Biochemist: The target is a bacterial Fe-S oxidoreductase: MVLKEKREKLIKIYNQFEKDVFDFKKQAVCKIGCADCCKNMATIDITTLEGIIIYERIDSFSSSIKKEIKKRLNQNKFEKEHKKLVNCPFLKEDNTCLIYDVRPFSCRWLYSVKRCNEGPPTIHRQVFEHANKAIREIQQLDDNGYSGYLSFILYLLDKPDFRKTYLSGKFHPEKIVKFAMRHKLSINRPSTGSAVI

The starting nanobody, numbered sequentially along its chain, is: QVQLVESGGGVVQPGRSLRLSCAASGFTFSSREMGWYRQAPGKQRELVASINHDGSDINYADSVKGRFTISRDNSKNTMYLQMNSLKPEDTAVYYCATVFPVPGGSTFYWGQGTQVTVSS

Co-folded model of the target and the binder:
């Protein structure tokens, strides 16, 4: 419930995942400074919990950098709404990530045991299984929020009314149904079977 | 294994035409959205055109609208890009691509690219 506790549990989920896949990821050819995943990811989905952490990291930058990041996010959202393909808004020209220290789970699990320039990432099946489990755990932790494409989630969190309500723990994710349907956001709360009954 | 192989690039004068082809294998081509991307020296890779699985939804970058035509032939597992009225700013490596779902998002698969150079 308290955001600080949720942050601590999120870090534990990240750490547990890294332990679970350590022997698989040792075979990776990926190196620091490689940006192939940042250029090759067509969409990067995040939870609102991960989004609020990223939002706070953005807010910690200088005014000029924060202004540039907001410009990139707005343009990225617009182009994505028009089905255009765009690079991650946090990718710098030197192929580094502006928010590497707080990058979401979607950016933490992906690797390849073969070079990506000639084909899709080559990943062990067991890592896919661990990644899906970790995503479910993060969504359960963020049960008063949404999951979706990072620019849409960050757009919502930039709205003071939405952000204040979310942080209070009183957020009702059903209240933004039109935006969620248009942008294909999913509600993190597990299905209660209401669609069945 | 997924393979995308581009062909048809070359050196041409401004105002001329080229036709690029992308041969696909290792996945069900007829069920996937496909796209052409390009990367000029010192620039980021950008979308040129995209086409959905049956050709009913096509998107173009503003810079190529009216000059380029994307198409596909699902019986040959091949996508095409007809590039007319070529300009020097069209000079780039052109990549064929598709998108696959993965945990937490989706990722690109693309080929090695084919060079297009437009110069007098």

Structural biologist: All structures here, and every verdict on binding, are computed rather than measured.

Biochemist: What do the nanobody mutations N59Q and G104W do?

Structural biologist: The variant ranks lower than the start. Asn59 in CDR2 only grazes target Lys83, while Gly104 in CDR3 hydrogen-bonds through its backbone to target Asp45 and Ser106. Tryptophan may fit poorly there, but the variant cannot be placed reliably.

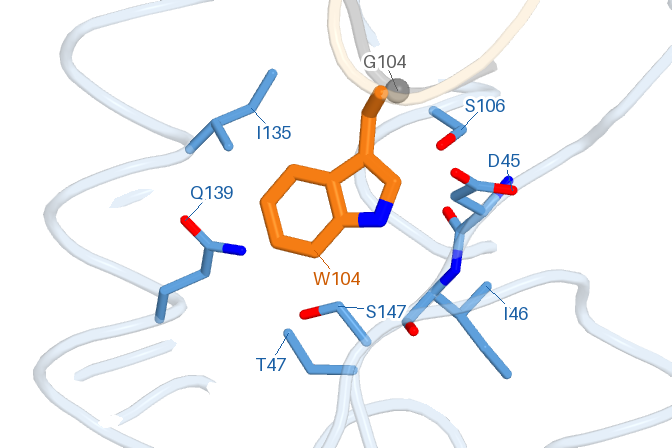
G104W near target Asp45 and Ser106, with the old residue gray, the new one orange and the target blue. Here and below, any dashes link polar atoms that lie close in one sampled model; a bond that most other predictions lack is treated as absent in the text.

Biochemist: And N59T with P103L?

Structural biologist: That pair ranks far lower. Pro103 in CDR3 nestles against target Trp109, Phe128, Ala131 and Asn132, and its backbone hydrogen-bonds to that tryptophan. Leucine may sacrifice the ring's fit and rigidity, though no dependable pose emerges and Thr59 could contribute.

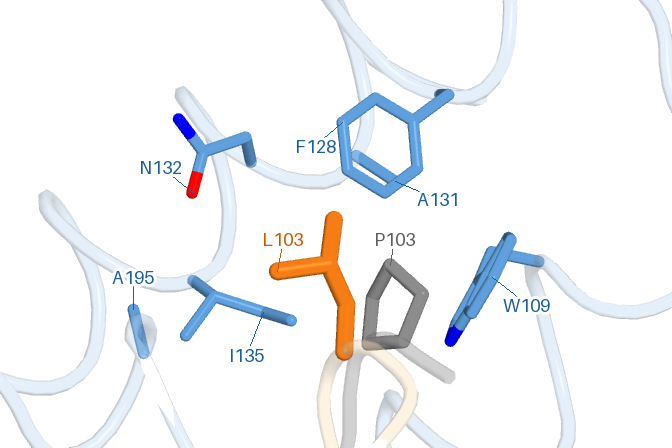
P103L beside target Trp109, Phe128, Ala131 and Asn132.

Biochemist: What about V99Y and G105N, both in CDR3?

Structural biologist: They are expected to reduce affinity sharply. Val99 rests on target Ala42, and Gly105 skims target Thr43 and Asp45. The new geometry is uncertain; tyrosine might crowd its site, or asparagine might bury an unpaired polar group.

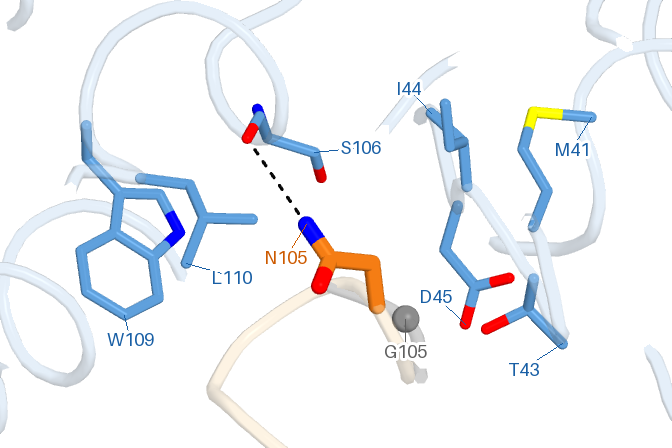
G105N near target Thr43, Ile44 and Asp45.

Biochemist: Further along that loop, S106V and F108Q?

Structural biologist: This variant underperforms badly in silico and has no trustworthy pose. Binder Ser106 pairs its backbone with target Ala42 and Thr43, and its hydroxyl also bonds to Thr43. Phe108 lies against target Met41, Ala42 and Leu85. Valine lacks the hydroxyl and glutamine the hydrophobic ring, so either could be responsible.

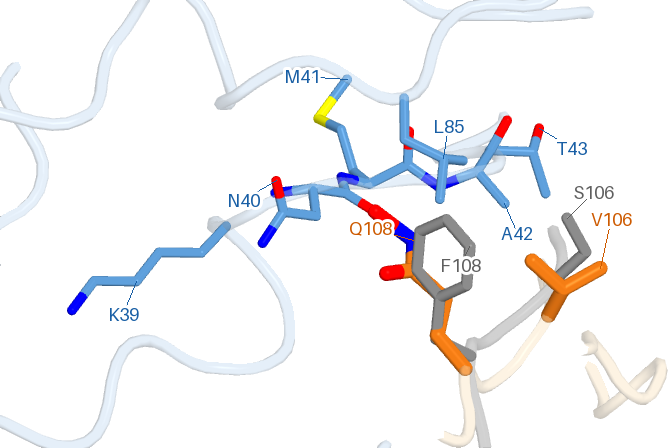
S106V and F108Q with target Met41, Ala42, Thr43 and Leu85.

Biochemist: How does the trial of V102Y and Y109M, also in CDR3, fare?

Structural biologist: It ranks higher and becomes the incumbent. Tyr102 meets target Trp109 and Phe128 as valine did, perhaps suiting those aromatic neighbors better, and Met109 keeps the contact with target Pro120. Framework Arg45 also gains a backbone hydrogen bond with target Leu85. Neither mutation can be credited alone.

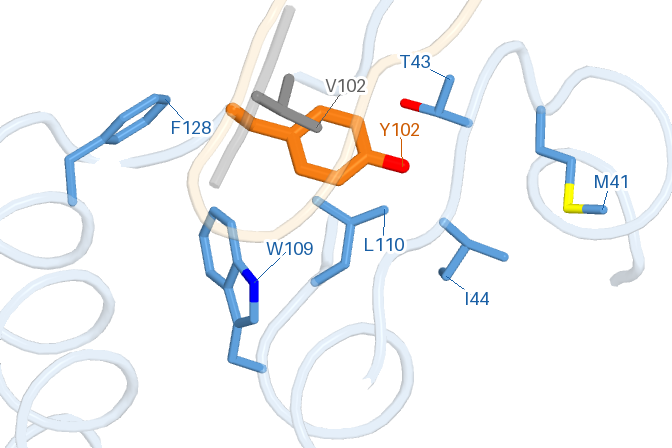
V102Y beside target Trp109 and Phe128.

Biochemist: From there, Y102H and T107S?

Structural biologist: Predicted binding is weaker. His102 retains both aromatic partners and adds target Leu110. However, Thr107 bonds to the backbone of target Asn40 and leans on target Pro120, whereas serine, a methyl smaller, makes only glancing contacts. Framework contacts with target Lys83 and Leu85 also disappear, which may add to the cost.

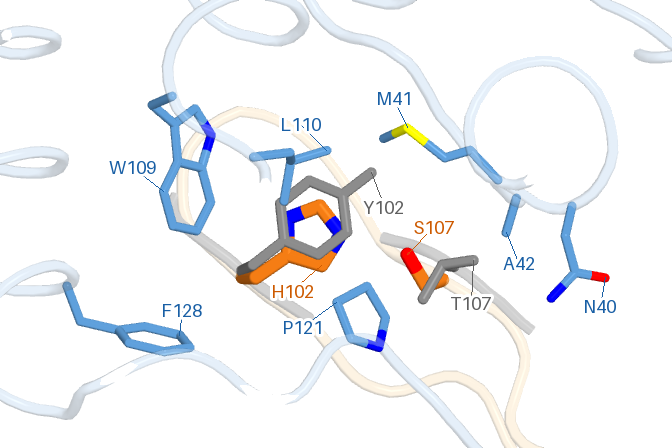
Y102H and T107S with target Asn40, Trp109, Leu110 and Phe128.

Biochemist: What happens with P103L and F108L?

Structural biologist: The design falls far below the incumbent in rank, with no reliable placement. Both positions stay hydrophobic but lose the rings that meet target Trp109 and Leu85, respectively, suggesting that shape matters. P103L again accompanies a large drop, though never in isolation.

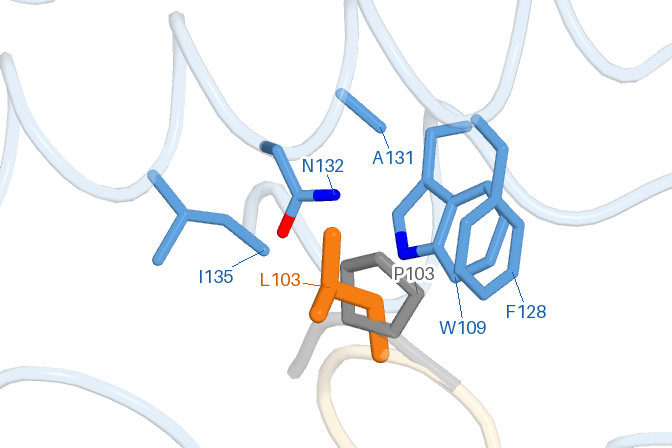
P103L near target Trp109, Phe128 and Asn132.

Biochemist: And G105I with T107R?

Structural biologist: These are expected to enhance affinity, and both carry forward. Ile105 reaches target Ile44 and Leu110, hydrophobic surface that glycine leaves largely unused. Arg107 forms a salt bridge with target Asp36 and lies along target Asn40 and Pro121. These gains plausibly outweigh the hydrogen bonding lost at binder Ser106 and Phe108.

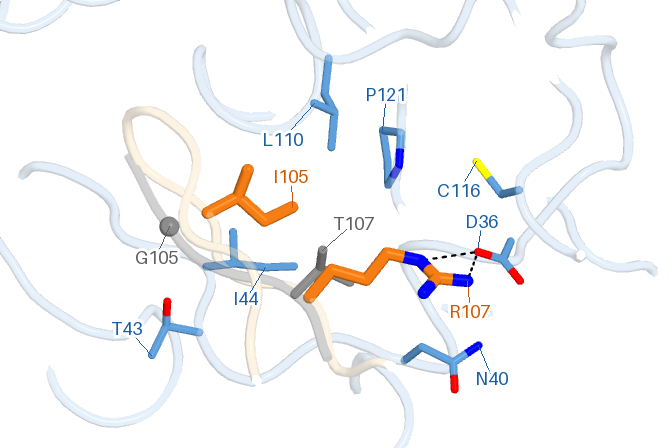
G105I and T107R among target Asp36, Asn40, Ile44, Leu110 and Pro121.

Biochemist: What about P103Y and G104P?

Structural biologist: That variant is predicted to bind much more weakly. Tyr103 leaves proline's seat on target Trp109 for target Ile135 and Gln139. Pro104 keeps glycine's backbone bonds and touches that tryptophan itself, but binder Ser106 loses hydrogen bonds to target Thr43. Moving the proline may distort the loop.

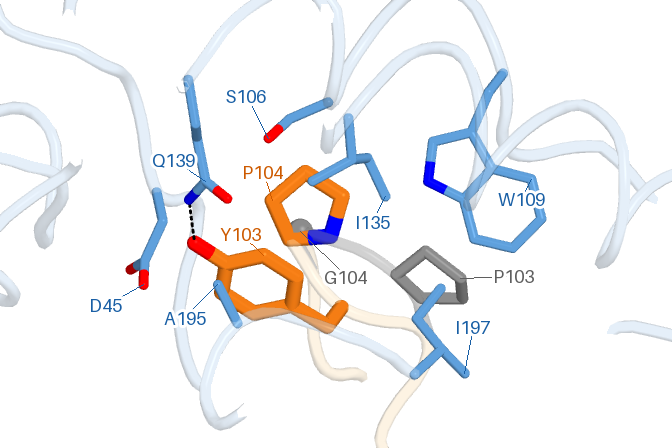
P103Y and G104P with target Asp45, Trp109, Ile135 and Gln139.

Biochemist: How do I105A and F108Y compare?

Structural biologist: They rank about level with the incumbent, which stays. Tyr108 reproduces phenylalanine's packing and its backbone bond to target Asn40. Ala105 gives up most of isoleucine's contact, while binder Ser106 regains a bond to target Thr43, so the effects may offset each other.

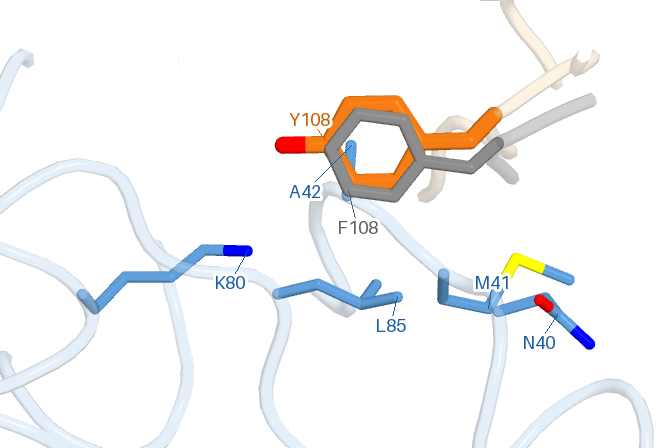
F108Y beside target Asn40, Met41, Ala42 and Leu85.

Biochemist: And F100P with I105L?

Structural biologist: A large reduction in affinity is expected. In the incumbent, CDR3's Phe100 sits against target Pro120. Proline removes the aromatic ring and constrains the backbone, which seems more disruptive than exchanging isoleucine for leucine, but the modelled complex is too uncertain to tell.

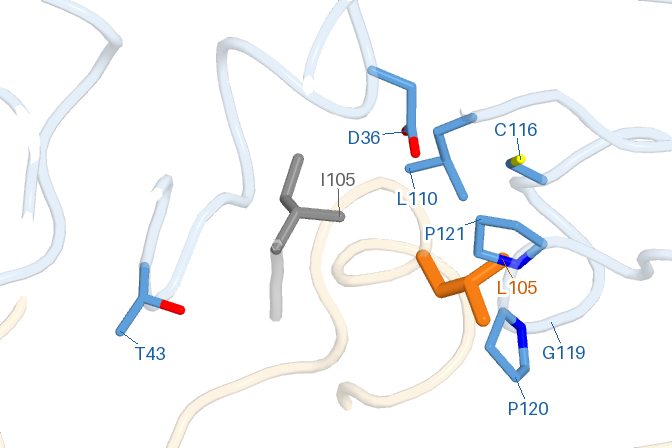
I105L, overlaid on the earlier design's pose, near target Thr43 and Leu110.

Biochemist: What do F100K and R107S do?

Structural biologist: They underperform severely in silico. Lysine puts a charge where phenylalanine meets target Pro120, and serine cannot replace arginine's salt bridge to target Asp36. Without a credible pose, both explanations remain tentative.

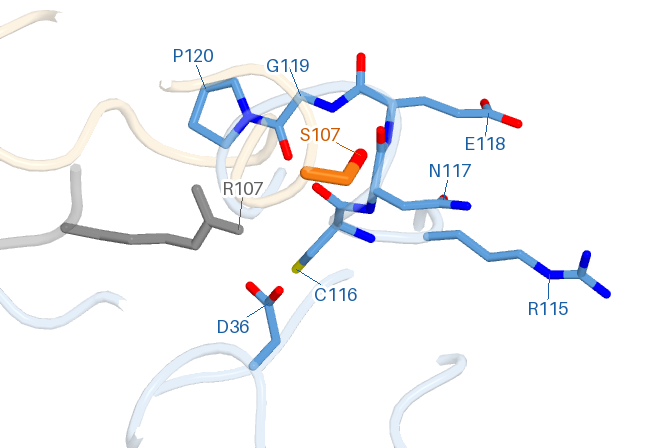
R107S, superimposed on the earlier design's pose, near target Asp36 and Pro120.

Biochemist: How about G104H and I105F?

Structural biologist: Predicted affinity is essentially unchanged, so the incumbent remains. His104 preserves the backbone bond to target Asp45, loses the one to target Ser106, and reaches target Ile135 and Gln139. Phe105 adds target Cys37 and Met41 to isoleucine's partners. There appears to be room here, though the contacts don't explain why filling it brings no gain.

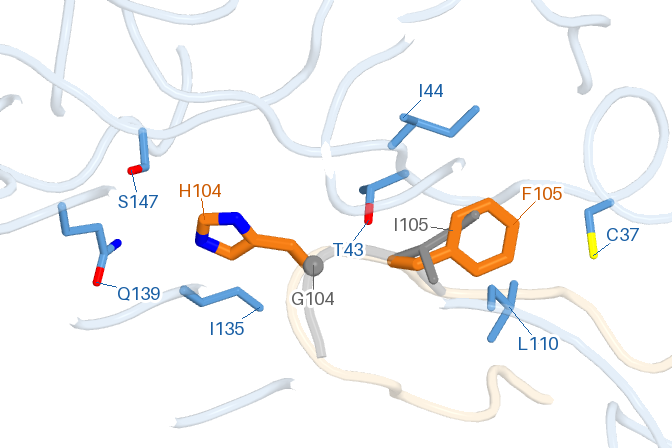
G104H and I105F with target Cys37, Ile44, Leu110, Ile135 and Gln139.

Biochemist: And the trial of V99I with M109S?

Structural biologist: It outperforms the incumbent in silico and replaces it. Ile99 keeps target Ala42 and, with its extra carbon, reaches target Lys84. Met109 had settled against target Gly119, while Ser109 merely brushes that loop. Binder Glu33 and Arg45 gain salt bridges to target Lys84 and Glu118, respectively, as some framework hydrogen bonds vanish. The benefit may come from this wider resettling.

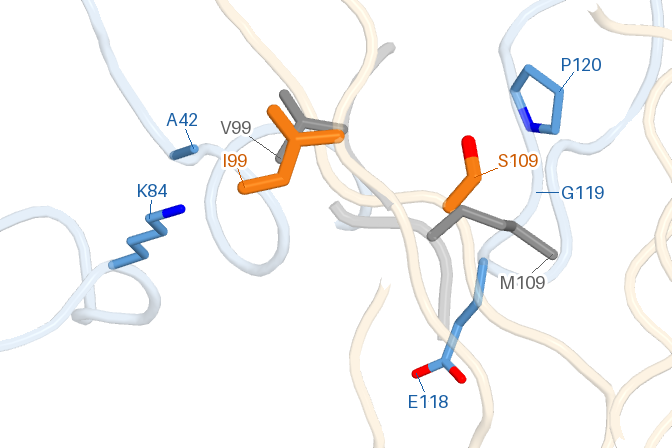
V99I and M109S near target Ala42, Lys84, Glu118 and Gly119.

Biochemist: What about Y102L and R107Y?

Structural biologist: The pair ranks lower. Leu102 holds target Trp109 and Phe128 but misses target Pro121 and Ile123, which Tyr102 now reaches. Tyr107 lies on target Cys37, Asn40, Pro120 and Pro121 but has no charge to offer target Asp36. Binder Arg45 loses its salt bridge too, so poorer packing and charge pairing may both matter.

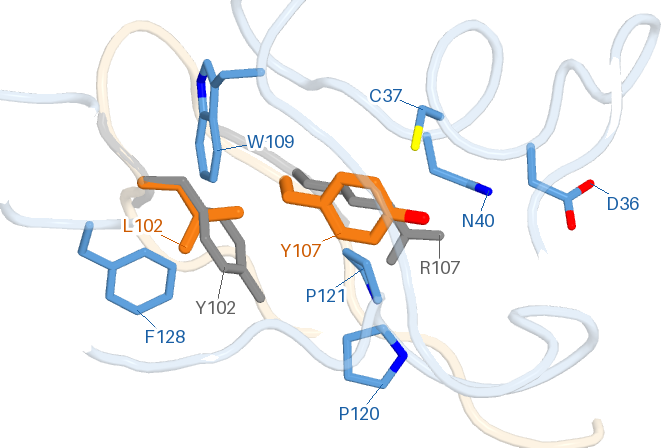
Y102L and R107Y with target Asp36, Asn40, Trp109, Pro121 and Phe128.

Biochemist: And Y102I with F108E?

Structural biologist: Binding is predicted to be far weaker, and no convincing pose emerges. Isoleucine removes the ring facing target Trp109 and Phe128. Glutamate would bring a charge to Phe108's largely hydrophobic site on target Met41, Ala42 and Leu85, probably a costly burial despite target Lys84 nearby.

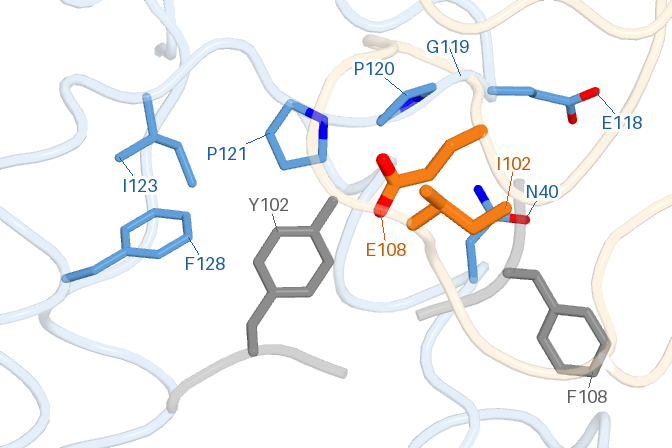
Y102I and F108E, overlaid on the earlier design's pose, with target Asn40, Pro121, Ile123 and Phe128.

Biochemist: Which design ranks highest overall?

Structural biologist: The one carrying V99I, V102Y, G105I, T107R and Y109S. It ranks far higher than the start, with moderate confidence in its predicted interface.

Its sequence is: QVQLVESGGGVVQPGRSLRLSCAASGFTFSSREMGWYRQAPGKQRELVASINHDGSDINYADSVKGRFTISRDNSKNTMYLQMNSLKPEDTAVYYCATIFPYPGISRFSWGQGTQVTVSS

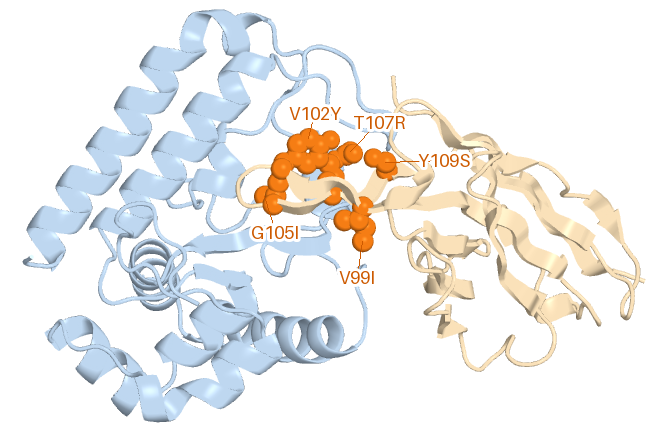
The final complex, with the target pale blue, the binder pale orange and side chains that differ from the start as orange spheres.

Biochemist: What does this target want from a binder?

Structural biologist: The predictions favor a CDR3 whose backbone, at positions 104, 106 and 108, pairs with the target between Asn40 and Asp45. Because mutations come in pairs, side-chain preferences are inferences: tyrosine at 102 and proline at 103 against target Trp109, serine at 106 for target Thr43, arginine at 107 for target Asp36, and phenylalanine or tyrosine at 108 over target Met41 and Leu85.

They also favor an aliphatic residue at 99, phenylalanine at 100 and a hydrophobic residue of variable size at 105, with binder Glu33 and Arg45 supplying salt bridges. Position 104 accepts glycine or histidine, and 109 can be small. They argue against replacing binder Pro103 or Phe100, removing the hydroxyl at 106 or the charge at 107, and putting a nonaromatic residue at 108.